User: The target is a cupin from Acetobacteraceae, possibly one domain of a larger protein, and the binder is an antibody Fv. Where do they meet?

Target: MTSKTTATHHTVIDRAELRVTEWRLEPAAATGHHRHDFDYLVVPLTTGVLRAVAANGTTETPLTPGKPYFRKAGVEHDVINAGAAPLAFLEIELKDRPG

Starting Fv: VH: QVQLQQSGAELVKPGASVKLSCKASGYDVTEHFMYWVKQRPGQGLEWIGEIFPGDGVTNFNEKFKSKATLTVDKSSSTAYMQLSSLTSEDSAVYYCTRIDQPAYWGQGTLVTVSA VL: DIQMTQSPASLSVSVGETVTITCRASENIRKILAWYQQKQGKSPQLLVYAASNLADGVPSRFSGSGSGTQYSLKINSLQSEDFGSYYCQHFDGFLLTFGGGTKLEIK

Backbone model:
Amino acid sequence: MTSKTTATHHTVIDRAELRVTEWRLEPAAATGHHRHDFDYLVVPLTTGVLRAVAANGTTETPLTPGKPYFRKAGVEHDVINAGAAPLAFLEIELKDRPG
Amino acid sequence: QVQLQQSGAELVKPGASVKLSCKASGYDVTEHFMYWVKQRPGQGLEWIGEIFPGDGVTNFNEKFKSKATLTVDKSSSTAYMQLSSLTSEDSAVYYCTRIDQPAYWGQGTLVTVSA
Amino acid sequence: DIQMTQSPASLSVSVGETVTITCRASENIRKILAWYQQKQGKSPQLLVYAASNLADGVPSRFSGSGSGTQYSLKINSLQSEDFGSYYCQHFDGFLLTFGGGTKLEIK
Repeated sequence: MTSKTTATHHTVIDRAELRVTEWRLEPAAATGHHRHDFDYLVVPLTTGVLRAVAANGTTETPLTPGKPYFRKAGVEHDVINAGAAPLAFLEIELKDRPG
Repeated sequence: QVQLQQSGAELVKPGASVKLSCKASGYDVTEHFMYWVKQRPGQGLEWIGEIFPGDGVTNFNEKFKSKATLTVDKSSSTAYMQLSSLTSEDSAVYYCTRIDQPAYWGQGTLVTVSA
Repeated sequence: DIQMTQSPASLSVSVGETVTITCRASENIRKILAWYQQKQGKSPQLLVYAASNLADGVPSRFSGSGSGTQYSLKINSLQSEDFGSYYCQHFDGFLLTFGGGTKLEIK
């Protein structure tokens, strides 16, 4: 039987201005391929390493709890927990903003 | 300026083990996975596994899980692959590589398993 | 597991000819595909990434194309330095997969 590898998530806030989603990934879990319609921030809740797999390449982003980073709308990738421990982060999508 | 310098050729007997090295320079090794690839004479490229030097996490092609052990010494920026219980099927060139864009490959290490 | 089927396994061609090498994936790989050239006795070198983008320094006679499950590398007007082996490669974040390779030989 194939083991489960899909990330879990839960919407924390969803307003006209923004949406906050909590993501949790076991080791080797993946979000699945997706495209971001909004600019967004990631706020790590744990230490870890995210692997982003996209057509133009694979990159790794170290996560430090409480140290956010920003990404522009239009990013298209699959995101994987490349580390050995479960990780979690908040994704904050910024709606109704000039791009 | 990025370089992956691999250890020299090995001639070993069946049943023995061998440890290959890959010294990285010109970048922060703790930020990139290192991949290992096998190529038997006249044959194609076959992924063995990967290691993240930052935390030592490894992932393997299932075919090589019991054959290969990957380690890293962060202080010397050197990744290692140990191959165990060698057979003639393990005779190959072994590469270390960083497949990010841009991609970088070591020069390869020839392992010959001969009675 | 994603499988990459590369064809042909070998070609015998003359300088100046145009060749096409194909790579078929067992599922949609969303253009996450690279092509490598390997000359005899040397390490592989990146030619194409993202299915169609030439790596720095690669001559324009090389081109990549494709989407979904089917991809091609085309070499226009072969030069003597183009002989060697060619591999497609996909990485899904878990498994690094190479095609079986195409050996390009002088006729």

Expert: The site spans strands bearing Arg51, Val53, Thr58, Glu60 and Ile80, plus neighboring loops. Binder residues carry H: or L: for heavy or light chain, numbered sequentially along each; target residues have no prefix. All structures and binding effects here are computed, not measured, and may be mistaken.

User: The starting Fv is the template, our running best. What does H:F52V + L:Y49R + L:F91W do?

Expert: H:Phe52 touches Val49, L:Tyr49 grazes Asn56, and L:Phe91 rests against Arg51 and Thr58. The predicted effect is strongly negative. The valine meets Ala82, the arginine finds no steady partner, and the tryptophan keeps both contacts. H:Tyr35 loses its hydrogen bond to Arg51 while L:Asp92 gains one to Lys4, leaving no clear explanation.

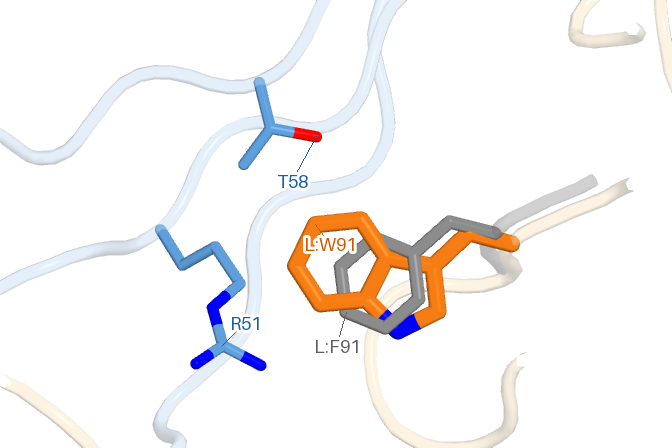
L:F91W beside Arg51 and Thr58, with the old side chain gray, the new one orange and target residues blue. Each close-up shows one of several predicted models, with close polar atoms joined by dashes; the text follows the consensus of the predictions, so the two can differ.

User: And H:E50I + H:D100E?

Expert: H:Glu50 forms a salt bridge with Arg51, and H:Asp100 lies near the similarly charged Glu60. This step has a large negative predicted effect, with no reliable placement of the binder. Isoleucine cannot make the bridge, a plausible cause, and glutamate retains the negative charge.

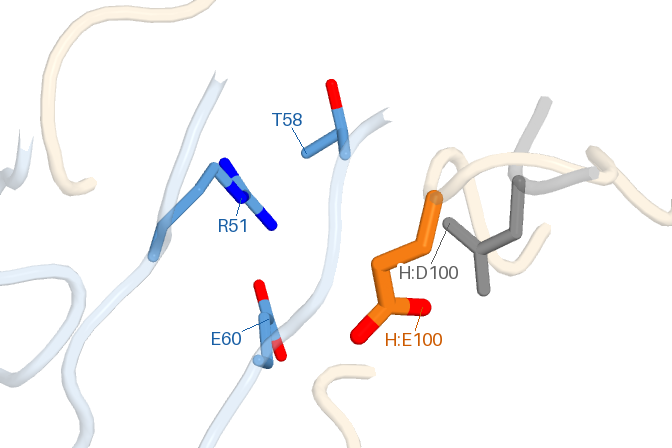
H:D100E with Arg51, Thr58 and Glu60.

User: What about H:F33Y + L:I32L + L:F91L?

Expert: H:Phe33 contacts Arg51, Glu60 and Ala82; L:Ile32 covers Val53, Ala54 and Ala55; L:Phe91 meets Arg51 and Thr58. The predicted effect is sharply negative. The binding arrangement becomes uncertain, perhaps because even conservative swaps disturb shape-dependent packing.

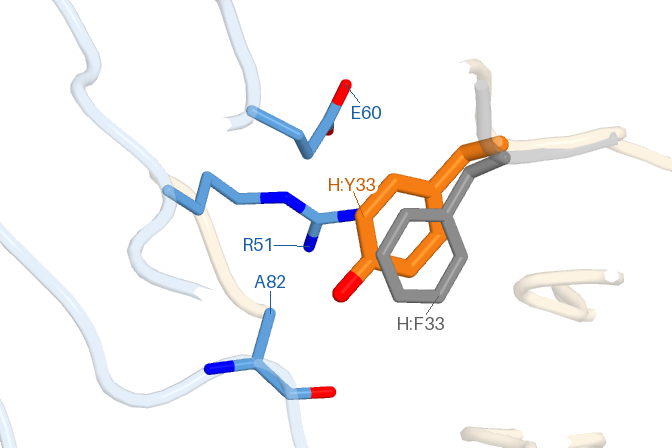
H:F33Y laid onto the template's pose, with Arg51, Glu60 and Ala82.

User: How does H:D100N + L:F91M + L:F94L fare?

Expert: These replace the aspartate near Glu60, the ring against Arg51 and Thr58, and L:Phe94, which touches Ala28, Ala30 and Ile80. Their predicted effect is strongly negative. No dependable complex emerges, so contacts cannot identify the cause.

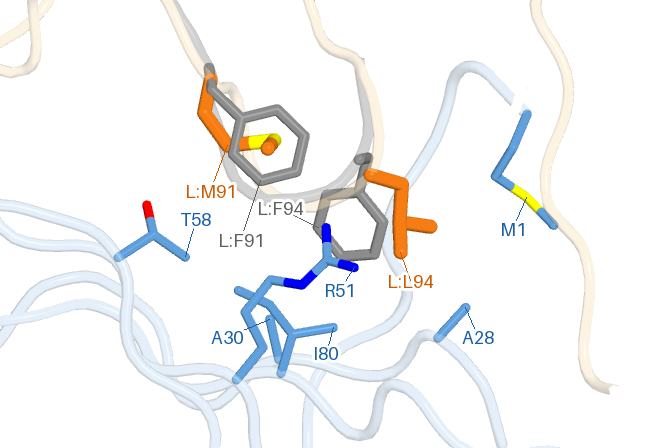
L:F94L and L:F91M with Ala28, Ala30, Arg51, Thr58 and Ile80.

User: What follows from H:F33M + L:Y49D?

Expert: H:Phe33 lies against Arg51, Glu60 and Ala82, while the framework residue L:Tyr49 only brushes Asn56. For this pair the predicted effect is heavily negative. The pose is unresolved, and either edit could be responsible.

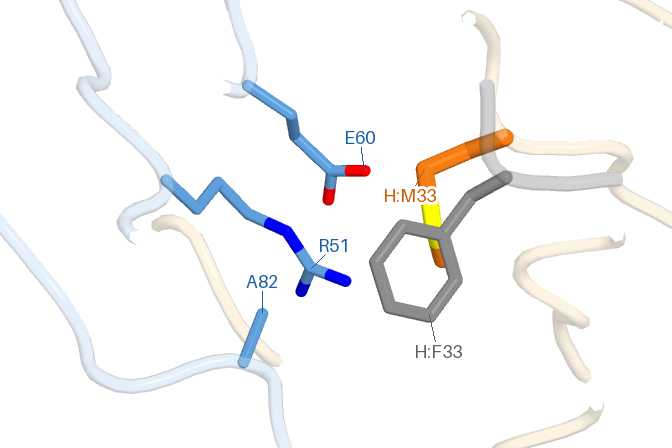
H:F33M with Arg51, Glu60 and Ala82.

User: And H:E50D + L:F91Y?

Expert: Both original residues touch Arg51, through a salt bridge and ring packing respectively. The predicted effect is large and negative, leaving no trustworthy pose. Aspartate may be too short for the bridge, or tyrosine's hydroxyl may fit poorly.

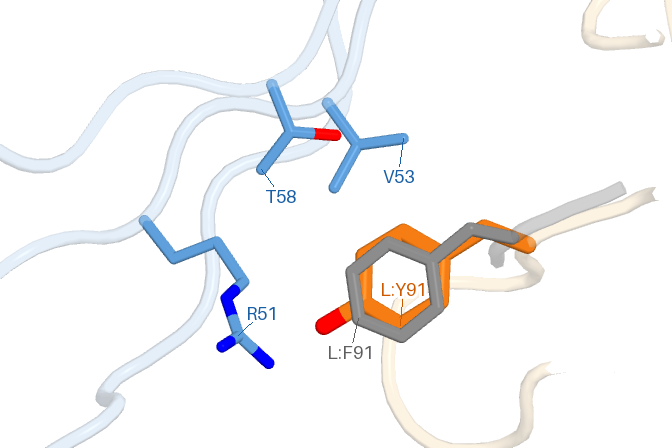
L:F91Y laid onto the template's pose, with Arg51, Val53 and Thr58.

User: What does H:F52Y + L:A50T do?

Expert: H:Phe52 sits against Val49, and L:Ala50 against Ala55. A plainly negative effect is predicted. Tyrosine keeps Val49, while threonine touches Ala55 and Asn56 and hydrogen-bonds to the Ala55 backbone. However, L:Ile32 loses Ala55, suggesting that the larger threonine displaces existing packing.

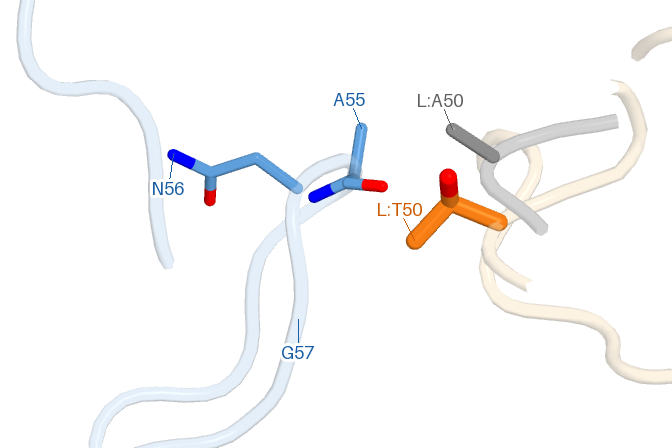
L:A50T with Ala55, Asn56 and Gly57.

User: What about just H:D100N + L:F91M?

Expert: H:Asp100 neighbors Glu60, and L:Phe91 contacts Arg51 and Thr58. The predicted effect is strongly negative, with no credible placement, so the earlier triple's setback does not require L:F94L. Removing a like charge should ease repulsion, which makes the lost ring a suspect, though an unproven one.

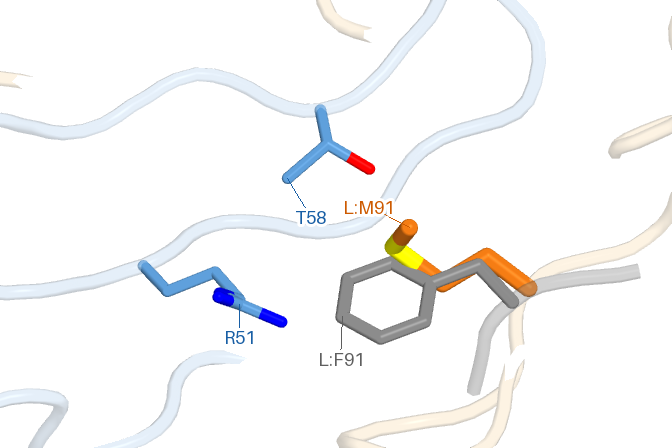
L:F91M with Arg51 and Thr58.

User: And H:F33V + H:F52L + L:F94L?

Expert: H:Phe33 touches Arg51, Glu60 and Ala82; H:Phe52 touches Val49; L:Phe94 touches Ala28, Ala30 and Ile80. The predicted effect is strongly positive, and this becomes the template. H:Val33 keeps only Glu60, H:Leu52 moves to Ala82, and L:Leu94 reaches Lys4, Ala28, Ile80 and Ala82.

H:Asn59 now hydrogen-bonds to the Ala82 backbone, L:Asp92's backbone bonds to Lys4, and H:Glu62 meets Met1, although H:Tyr35 loses its bond to Arg51. Smaller side chains may let the binder settle around Ala82, but no edit can be credited alone.

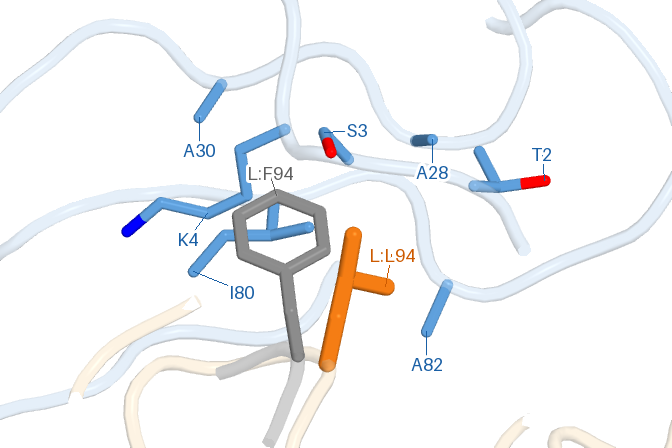
L:F94L with Lys4, Ala28, Ala30, Ile80 and Ala82.

User: On that template, what does L:A50V + L:D92H do?

Expert: L:Ala50 rests on Ala55, and L:Asp92 has its backbone bond to Lys4. The prediction is a large negative effect and an uncertain pose. Valine, branched like threonine, may crowd the Ala55 loop, while histidine removes a negative charge near the lysine.

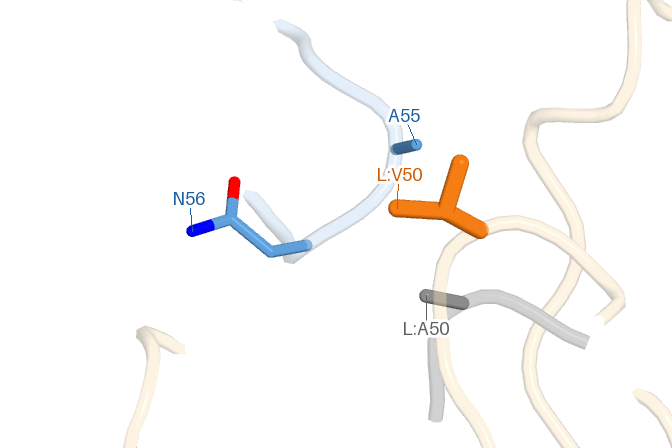
L:A50V with Ala55 and Asn56.

User: How about L:R30Q + L:G93F?

Expert: L:Arg30 leans on His33, and L:Gly93's backbone hydrogen-bonds to Arg51. Here the predicted effect is sharply negative, with no convincing complex. A bulky ring in place of glycine could keep that backbone from approaching Arg51.

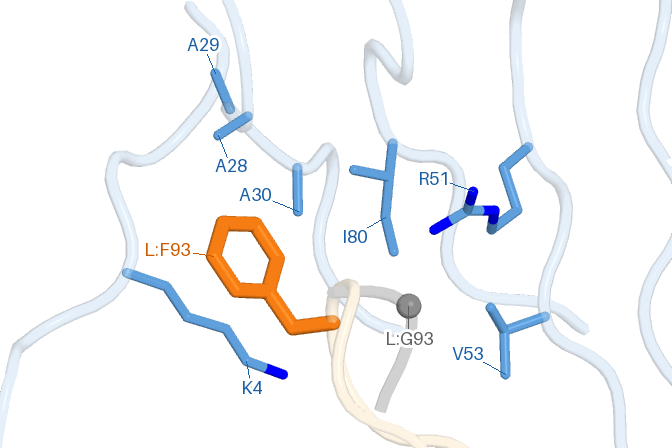
L:G93F with Lys4, Ala28, Arg51, Val53 and Ile80.

User: And L:R30F + L:Y49I?

Expert: L:Arg30 contacts His33, while L:Tyr49 skims Asn56. The predicted effect is clearly positive, so both edits join the template. Phenylalanine keeps the His33 contact, and isoleucine only grazes Ala55 and Asn56. An aromatic ring may suit the histidine better, though the contacts change too little to establish that.

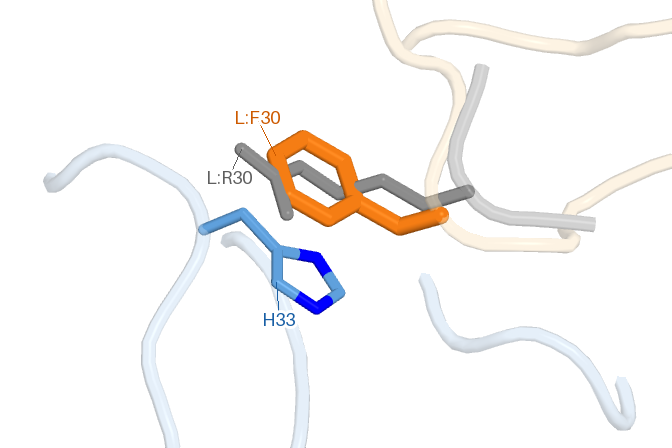
L:R30F beside His33.

User: What happens with L:F30R + L:D92E?

Expert: L:Phe30 lies on His33, and L:Asp92 bonds to Lys4 through its backbone. Together the edits have a strongly negative predicted effect. Arginine still touches His33, but the longer glutamate comes near Asp78. L:Gly93 loses its Arg51 bond, and L:Leu94 trades Lys4 for Arg51. Charge repulsion may be shifting this loop, though the reversion could also contribute.

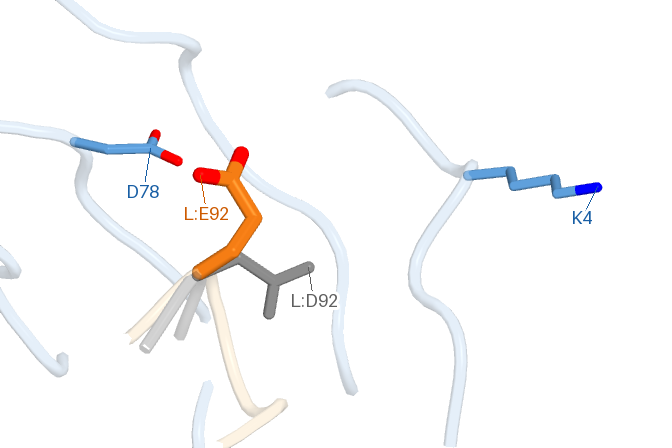
L:D92E with Lys4 and Asp78.

User: And H:L52Y + L:F30L + L:F91I?

Expert: H:Leu52 meets Ala82, L:Phe30 meets His33, and L:Phe91 now spans Arg51, Val53 and Thr58. The predicted effect is heavily negative. Without a reliable pose, the loss of flat aromatic packing on the light chain is only a possible reason.

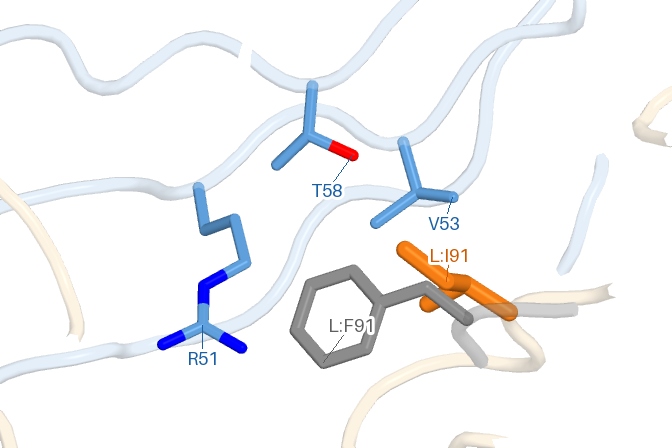
L:F91I with Arg51, Val53 and Thr58.

User: What does H:V33F + L:F30G do?

Expert: H:Val33 touches Glu60, and L:Phe30 touches His33. A large negative effect is predicted. The restored H:Phe33 regains Arg51 and Ala82 and adds a backbone bond to Glu60. H:Tyr35 bonds to Arg51 again, H:Glu31 reaches Pro62, and H:Leu52 leaves Ala82 for Val49. Glycine gives up His33 and merely brushes Ala55, so the lost packing may outweigh the gains.

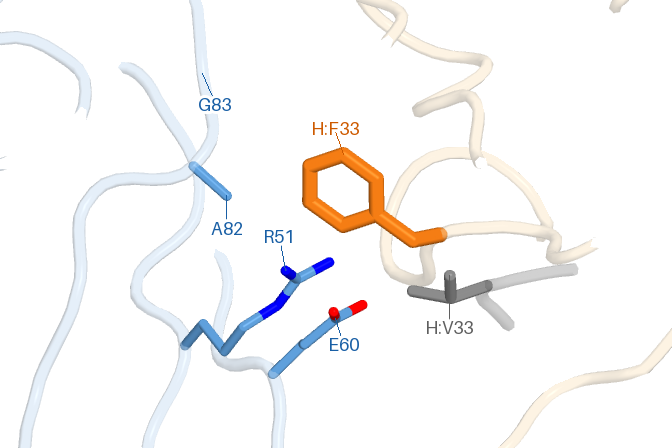
H:V33F with Arg51, Glu60, Ala82 and Gly83.

User: What about H:L52W + H:D100F + L:I32R?

Expert: H:Leu52 contacts Ala82, H:Asp100 now just grazes Thr58, and L:Ile32 covers Val53 to Ala55. The predicted effect is strongly negative. Tryptophan spreads across Val49, Arg51, Glu60 and Ala82, and phenylalanine meets Thr58. Arginine keeps isoleucine's contacts and hydrogen-bonds to His33, but approaches the positive Lys4. H:Val33 loses Glu60 and H:Val57 loses Gly83, so crowding and repulsion are both plausible.

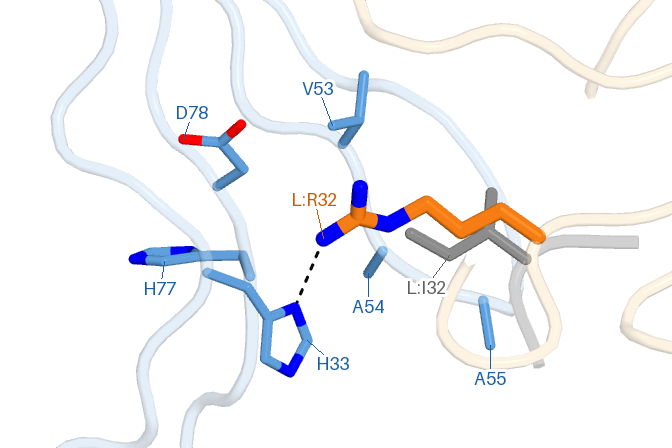
L:I32R with His33, Val53, Ala54, Ala55 and Asp78.

User: Which design comes out best, and what does this target want?

Expert: The best carries H:F33V + H:F52L + L:R30F + L:Y49I + L:F94L, with a confidently modelled interface and a large positive predicted effect relative to the start.

Final Fv: VH: QVQLQQSGAELVKPGASVKLSCKASGYDVTEHVMYWVKQRPGQGLEWIGEILPGDGVTNFNEKFKSKATLTVDKSSSTAYMQLSSLTSEDSAVYYCTRIDQPAYWGQGTLVTVSA VL: DIQMTQSPASLSVSVGETVTITCRASENIFKILAWYQQKQGKSPQLLVIAASNLADGVPSRFSGSGSGTQYSLKINSLQSEDFGSYYCQHFDGLLLTFGGGTKLEIK

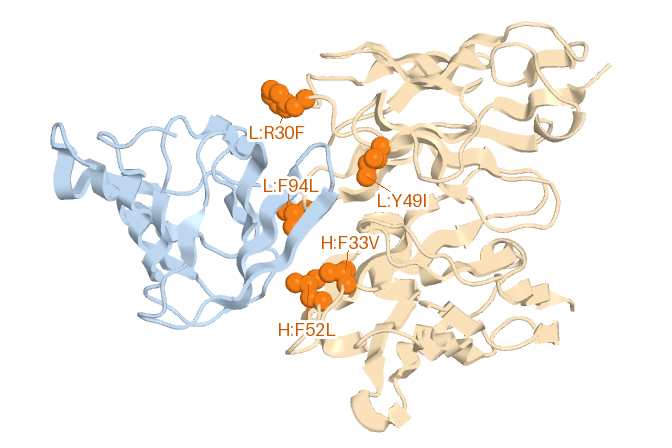
The whole final complex, with the target pale blue, the binder pale orange and side chains that differ from the start as orange spheres.

The predictions favor surrounding Arg51 with a salt bridge from H:Glu50, the ring of L:Phe91 and the backbone of L:Gly93. They favor modest aliphatic side chains at H:Val33 against Glu60, and at H:Leu52 and L:Leu94 around Ala82, where H:Asn59 supplies a hydrogen bond. L:Ile32 and the small L:Ala50 suit the Val53 to Ala55 stretch, aromatic L:Phe30 suits His33, and L:Asp92 holds Lys4 through its backbone.

They disfavor replacing H:Glu50 or L:Phe91, enlarging L:Ala50 or L:Gly93, and bringing like charges near Asp78 or Lys4. Because every step combines edits, these preferences remain inferences, and extra contacts alone do not ensure better predicted binding.